# Reading a nanobody interface, substitution by substitution

The starting design is a 112-residue nanobody modelled against the molybdopterin converting factor small subunit from Thermodesulfobacteriota. It sits across helices and a strand of the target, touching them with all three CDR loops and part of its framework.

Target sequence: MNVDFYLYASLARYLPEDARAEKKTIVSVSPGTTARDLLKTFEVPEKEVKLVFVNGVRKNLDAVVSEGDRVGMFPPVGGG

Starting nanobody: EVQLVESGGGLVQAGGSLRLSCVASGITLKNRYLAWYRQPPGNERDWVATIGQFGEVYADSVKGRFTVSRDNAKNTLYLQMNSLEPEDTATYYCWDRRDDIWGQGTLVTVSS

The predicted pose of the binder on its target:
Amino acid sequence: MNVDFYLYASLARYLPEDARAEKKTIVSVSPGTTARDLLKTFEVPEKEVKLVFVNGVRKNLDAVVSEGDRVGMFPPVGGG
Amino acid sequence: EVQLVESGGGLVQAGGSLRLSCVASGITLKNRYLAWYRQPPGNERDWVATIGQFGEVYADSVKGRFTVSRDNAKNTLYLQMNSLEPEDTATYYCWDRRDDIWGQGTLVTVSS
């Protein structure tokens, strides 16, 4: 199944080079995949992620994603 | 020493298929962020596909035709290339992001 995965601000560096300017990519995953699993797929440290959104709704990393979901992640605000 | 070695390249006619292999030594590929890149003759290296612990990502130009996979038992990354087109002609490289290691490449030539 496919998920639109967005990594904002400094997190965009974990995306494939061609996707960094758009800060998004389409990820092919299995049913039952969580937001945490998306981070692990791109080797993003969980401690670098402050906010998780699924289709505009704030979630935690245990949220299970579905076909066609837009999953966005943001780093901590401000710190430097 | 850590090494990635690609193989499986060759000459194939348009519409054909090839499976590329990237065998690792000195590291374990399991759960790693790994990618295939390609460099067409006279052009820059382009990203092709990525596989991570739980998912895969494809460049638009290969989506639906190419499949990246990993066999942990053989410590090997694969790229299955179907419906090959002349524009797929390139040297194909595997890459391990964690250690920033590239293979030496394998040449794929697709004739019309």

Positions are numbered sequentially along each chain, not by an antibody scheme. In CDR1, Y33 rests against target F42 and E43. In CDR2, F54 lies on target D37 and K40, G55 and E56 make backbone hydrogen bonds to target T41 and S28 respectively, and V57 nestles among target T25, V27 and F42. R97 in CDR3 bonds to the target backbone at Y14 and F42, while framework W47 covers target P16 and D18.

All structures and binding changes here come from a computational model, not from measurement. Each variant is built on the template, meaning the best design so far.

## 1. R32->K + F54->L

Does the R32->K + F54->L variant show enhanced predicted affinity over the starting template? No, it is greatly diminished.

In the template, R32 only grazes target E43, while F54 lies against target D37 and K40 and makes a backbone hydrogen bond to T41. The variant cannot be placed reliably. Lysine keeps the charge whereas leucine gives up a flat ring, so position 54 is the likelier cause, though the pair cannot be separated.

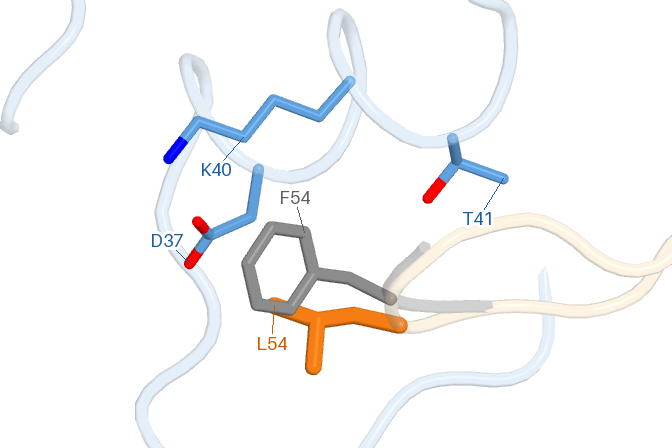
F54->L is shown with target D37, K40 and T41, with the old side chain gray, the new one orange and target residues blue. Throughout, dashed lines are the polar contacts of just the one model drawn; the description keeps to bonds found in a majority of the models.

## 2. R97->Y

If the R97->Y variant were made, would it be expected to lose grip? Yes, its modelled grip would loosen sharply.

Binder R97 hydrogen-bonds to the backbone of target Y14 and F42, and with tyrosine no dependable binding arrangement emerges. Arginine carries several hydrogen-bond donors on a long, flexible arm, and a rigid ring with one hydroxyl probably cannot span the same sites.

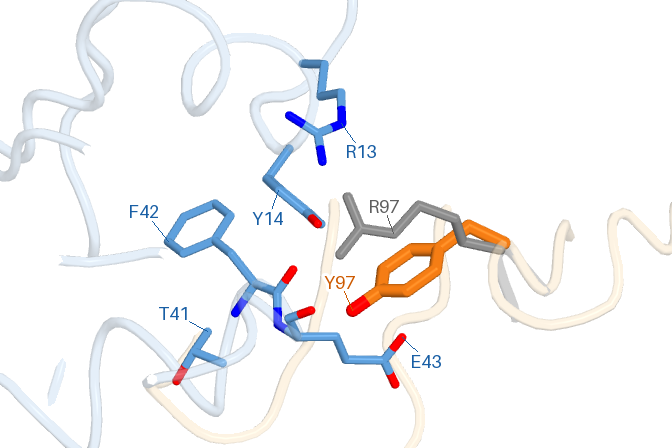
R97->Y is laid onto the template's pose near target Y14, F42 and E43.

## 3. V57->F + R98->S

Does V57->F + R98->S reduce how well the binder is predicted to hold on? Yes, the computed hold is reduced.

Binder V57 fits against target T25, V27 and F42, and binder R98 just brushes target E43. The variant's placement is uncertain. Phenylalanine may be too bulky for valine's niche, and serine removes a positive charge near a glutamate. Either could matter.

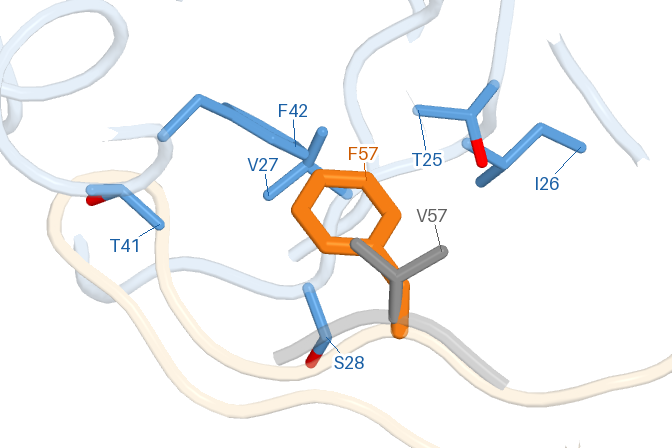
V57->F is overlaid on the template's pose beside target T25, V27 and F42.

## 4. F54->H

Does F54->H reduce the binder's predicted affinity? Yes, it seems to decrease steeply.

The contacts of F54 with target D37, K40 and T41 give way to an unresolved interface. Histidine is aromatic too, but smaller and more polar, so it may cover the carbon-rich stem of target K40 less well.

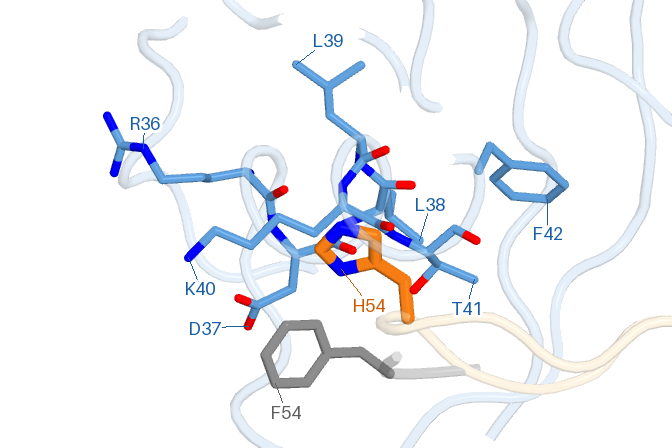
F54->H is superimposed on the template's pose near target D37, K40 and T41.

## 5. Q53->Y

Does the Q53->Y variant show higher computed affinity than the template? No, it is much lower.

Binder Q53 makes only glancing contact with target K40 and T41, yet tyrosine leaves the nanobody without a well-defined seat. A light contact need not mean spare room: a large ring might crowd the target helix or reshape CDR2.

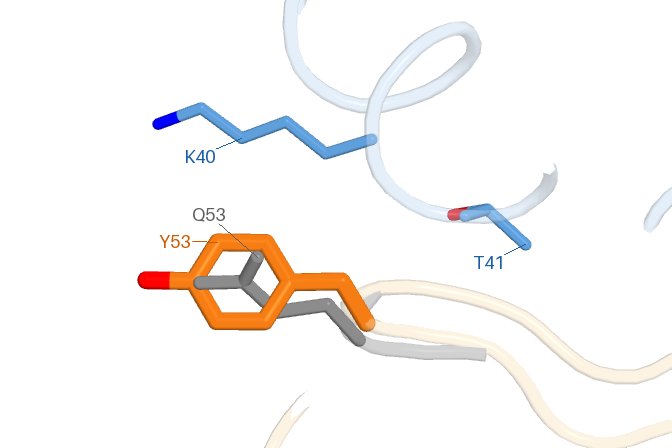
Q53->Y is shown beside target K40 and T41.

## 6. Q53->H

Would the Q53->H variant lose grip in the model? Yes, its predicted grip would be far looser.

Again, the faint contact with target K40 and T41 is replaced by no trustworthy arrangement. Histidine is polar and closer to glutamine in size, so bulk alone is an incomplete explanation. The contacts do not reveal why glutamine is preferred.

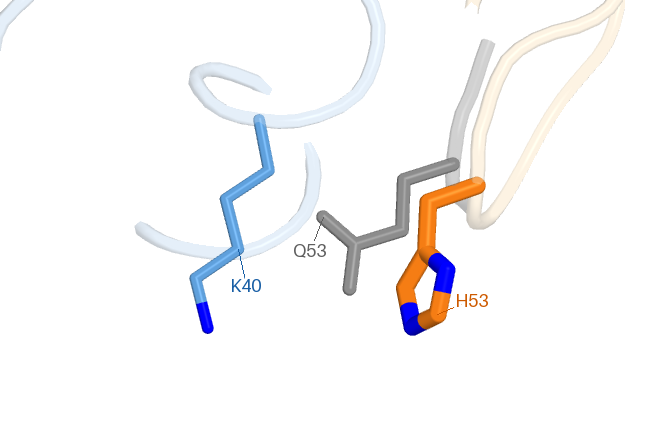
Q53->H is shown next to target K40.

## 7. Y33->K + R97->K

What about Y33->K + R97->K: does it weaken the modelled hold? Yes, that hold is greatly reduced.

Binder Y33 leans on target F42 and E43, with a backbone hydrogen bond to the latter, while binder R97 bridges the target backbone at Y14 and F42. The variant has no convincing docked position. Lysine offers neither tyrosine's broad face nor arginine's spread of donors, and either loss could be responsible.

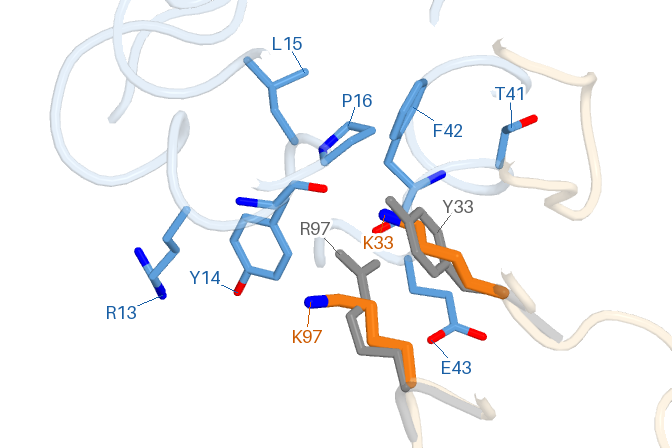
Y33->K + R97->K is laid onto the template's pose near target Y14, F42 and E43.

## 8. F54->Y

Does F54->Y reduce the computed affinity for the target? No, it seems to increase, and this variant becomes the template.

Y54 keeps the packing against target D37 and K40 and the backbone hydrogen bond to T41. Tyrosine preserves the six-membered ring and adds a hydroxyl, which plausibly suits a charged helix surface. No new hydrogen bond appears, so that reason remains an inference.

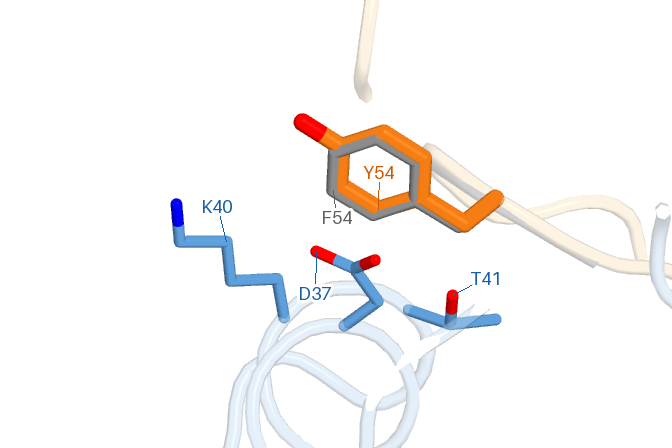
F54->Y is shown with target D37, K40 and T41.

## 9. Y54->I

Does Y54->I enhance predicted affinity over the new template? No, it is diminished, and Y54 stays.

I54 still meets target D37 and K40 and keeps the backbone bond to T41. Binder Q53 even gains a backbone-to-backbone hydrogen bond with target K40. Having the same partners does not guarantee the same fit, and a branched side chain probably covers this surface less well than tyrosine's ring.

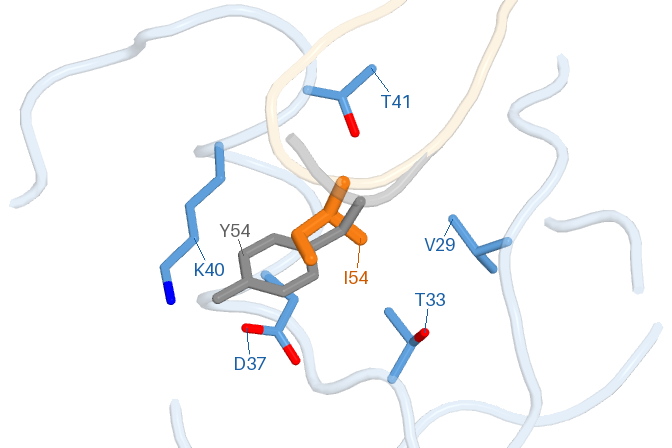
Y54->I is shown among target residues including D37, K40 and T41.

## 10. Y33->G

If Y33->G were introduced, would the predicted grip slacken? Yes, it would loosen severely.

Glycine removes the ring that lies on target F42 and E43, and the nanobody's position becomes uncertain. It could in principle still make the backbone bond to target E43, so lost packing or added loop flexibility is the more plausible cause.

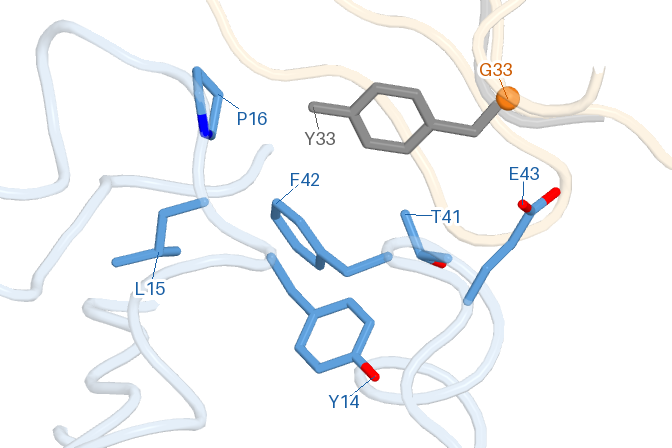
Y33->G is overlaid on the template's pose near target Y14, F42 and E43.

## 11. E56->T

Does E56->T reduce how well the binder holds on in the model? No, the predicted hold becomes firmer, and T56 joins Y54 in the template.

Both residues make the same backbone-to-backbone hydrogen bond with target S28, so the contacts do not explain the gain. Because that partner lies in a strand, threonine's liking for extended backbone shapes may steady the pairing. Removing a negative charge might also help.

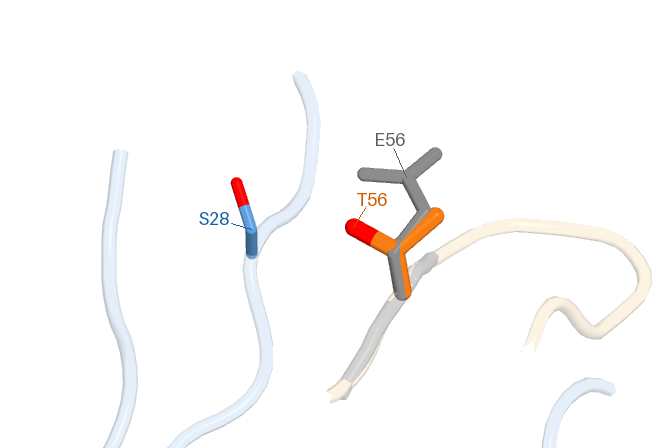
E56->T is shown beside target S28.

## 12. N31->D + L34->T

Does N31->D + L34->T lower the expected affinity? No, it seems to rise, and both substitutions enter the template.

Binder position 31 only skims target E43 before and after, and position 34 has no lasting target contact in either form. The difference appears elsewhere, as binder R97 gains a salt bridge with target E43. The substitutions may shift how CDR1 supports CDR3, but neither can be credited alone.

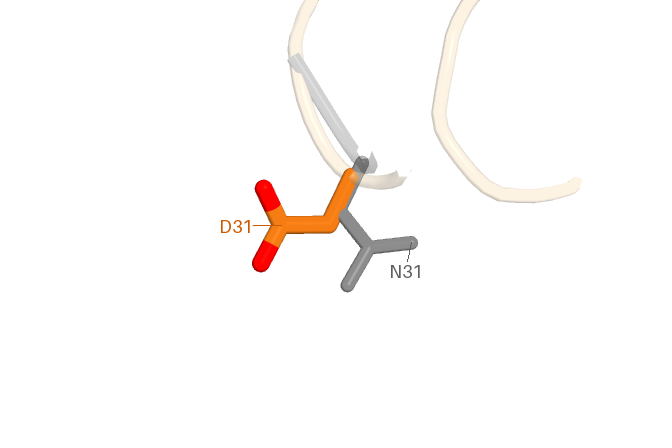
N31->D is shown with no target residue close enough to be drawn.

## 13. Y54->D + R97->Y

Does the Y54->D + R97->Y variant show enhanced modelled affinity? No, it is sharply diminished.

In the template, Y54 covers target D37 and K40, and R97 combines its bonds to the target backbone with the new salt bridge. No reliable complex is found for the variant. Aspartate would bring negative charge near target D37, and tyrosine cannot form a salt bridge, so both may contribute.

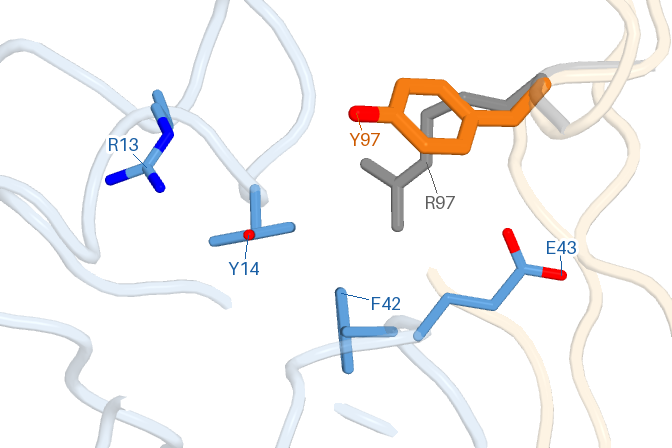
R97->Y is superimposed on the template's pose beside target R13, Y14, F42 and E43.

## 14. Y33->F

Would the Y33->F variant be expected to lose grip? Yes, its computed grip would loosen greatly.

F33 retains the packing on target F42 and E43 and the backbone bond to E43. However, binder Y37, which in the current template touches and hydrogen-bonds to target E17, loses both interactions. The hydroxyl of binder Y33 may therefore help set an orientation that lets the framework reach the target.

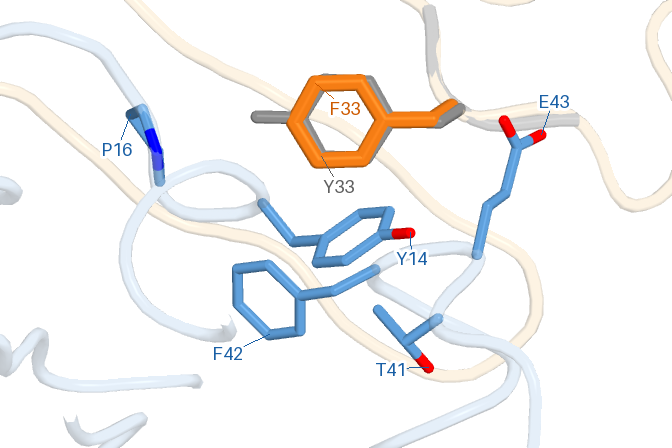
Y33->F is shown with target Y14, P16, T41, F42 and E43.

## 15. Q53->R

And does Q53->R lessen the predicted hold on the target? Yes, it is much reduced.

Where glutamine lightly meets target K40 and T41, arginine leaves the binding geometry unsettled. Repulsion from target K40 is conceivable, but would not account for tyrosine and histidine. A shared difficulty fitting this loop against the helix would cover all three, though the contacts do not establish it.

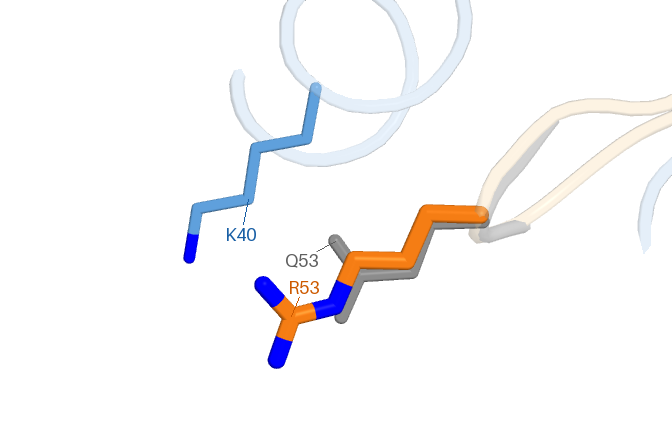
Q53->R is shown near target K40.

## 16. G52->F

Does G52->F reduce the binder's modelled affinity? Yes, it seems to fall a long way.

Binder G52 makes only slight contact with target T41, and the phenylalanine variant cannot be positioned with any certainty. Glycine permits close approach and unusual backbone angles, and a large ring may interfere with either.

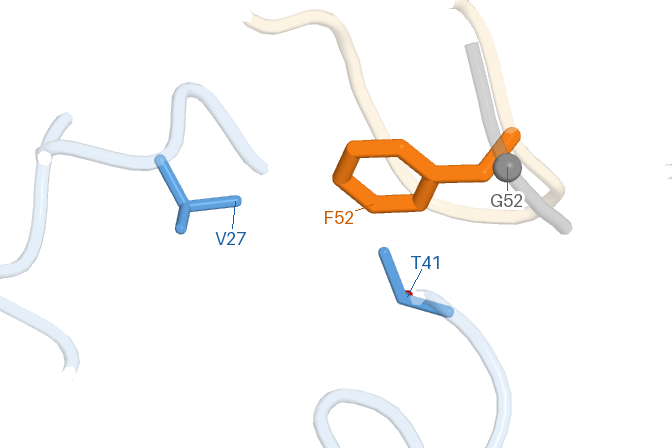
G52->F is shown with target V27 and T41.

## 17. A59->Y + R97->N

Does A59->Y + R97->N enhance predicted affinity over the template? No, it is heavily diminished.

Binder A59 sits at the fringe of target D18, while binder R97 engages target Y14, F42 and E43. The variant yields no credible placement. Asparagine is neutral and probably too short to replace arginine, though crowding from the new tyrosine could also contribute.

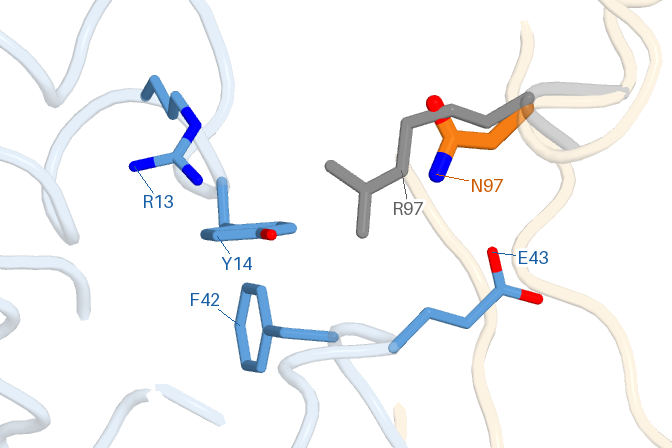
R97->N is laid onto the template's pose near target R13, Y14, F42 and E43.

## The resulting design

The best design carries N31->D + L34->T + F54->Y + E56->T and is predicted to bind far better than the start.

Final nanobody: EVQLVESGGGLVQAGGSLRLSCVASGITLKDRYTAWYRQPPGNERDWVATIGQYGTVYADSVKGRFTVSRDNAKNTLYLQMNSLEPEDTATYYCWDRRDDIWGQGTLVTVSS

Its interface is modelled with confidence. The main packing contacts persist, binder Y37 engages target E17, and binder R97 and R98 both form salt bridges with target E43.

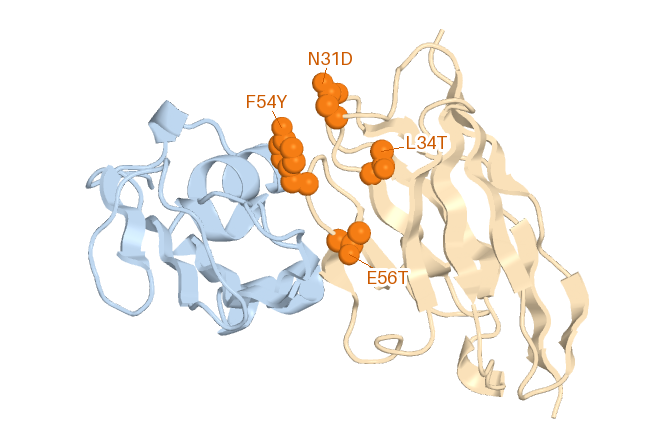
The whole final complex is shown with the target pale blue, the binder pale orange and side chains that differ from the start as orange spheres.

## What this target wants from a binder

Around target F42 and E43, the predictions favor tyrosine at binder position 33, hydroxyl included, and arginine at 97 to reach both backbone and charge, with binder R98 alongside. Against target D37 and K40, they favor a six-membered aromatic ring at binder position 54, preferably tyrosine.

Along the target strand, threonine is preferred to glutamate at binder position 56, and a compact valine at 57 appears to fit. Framework W47 and Y37 supply aromatic contacts with target P16, E17 and D18, although neither is varied here. Binder D31 and T34 are favored as a pair.

The predictions argue against shrinking the rings at binder positions 33 and 54, replacing R97, putting a bulky residue at G52, or exchanging Q53 for tyrosine, histidine or arginine. Those last two positions hardly contact the target, yet every substitution tried there carries a large predicted cost.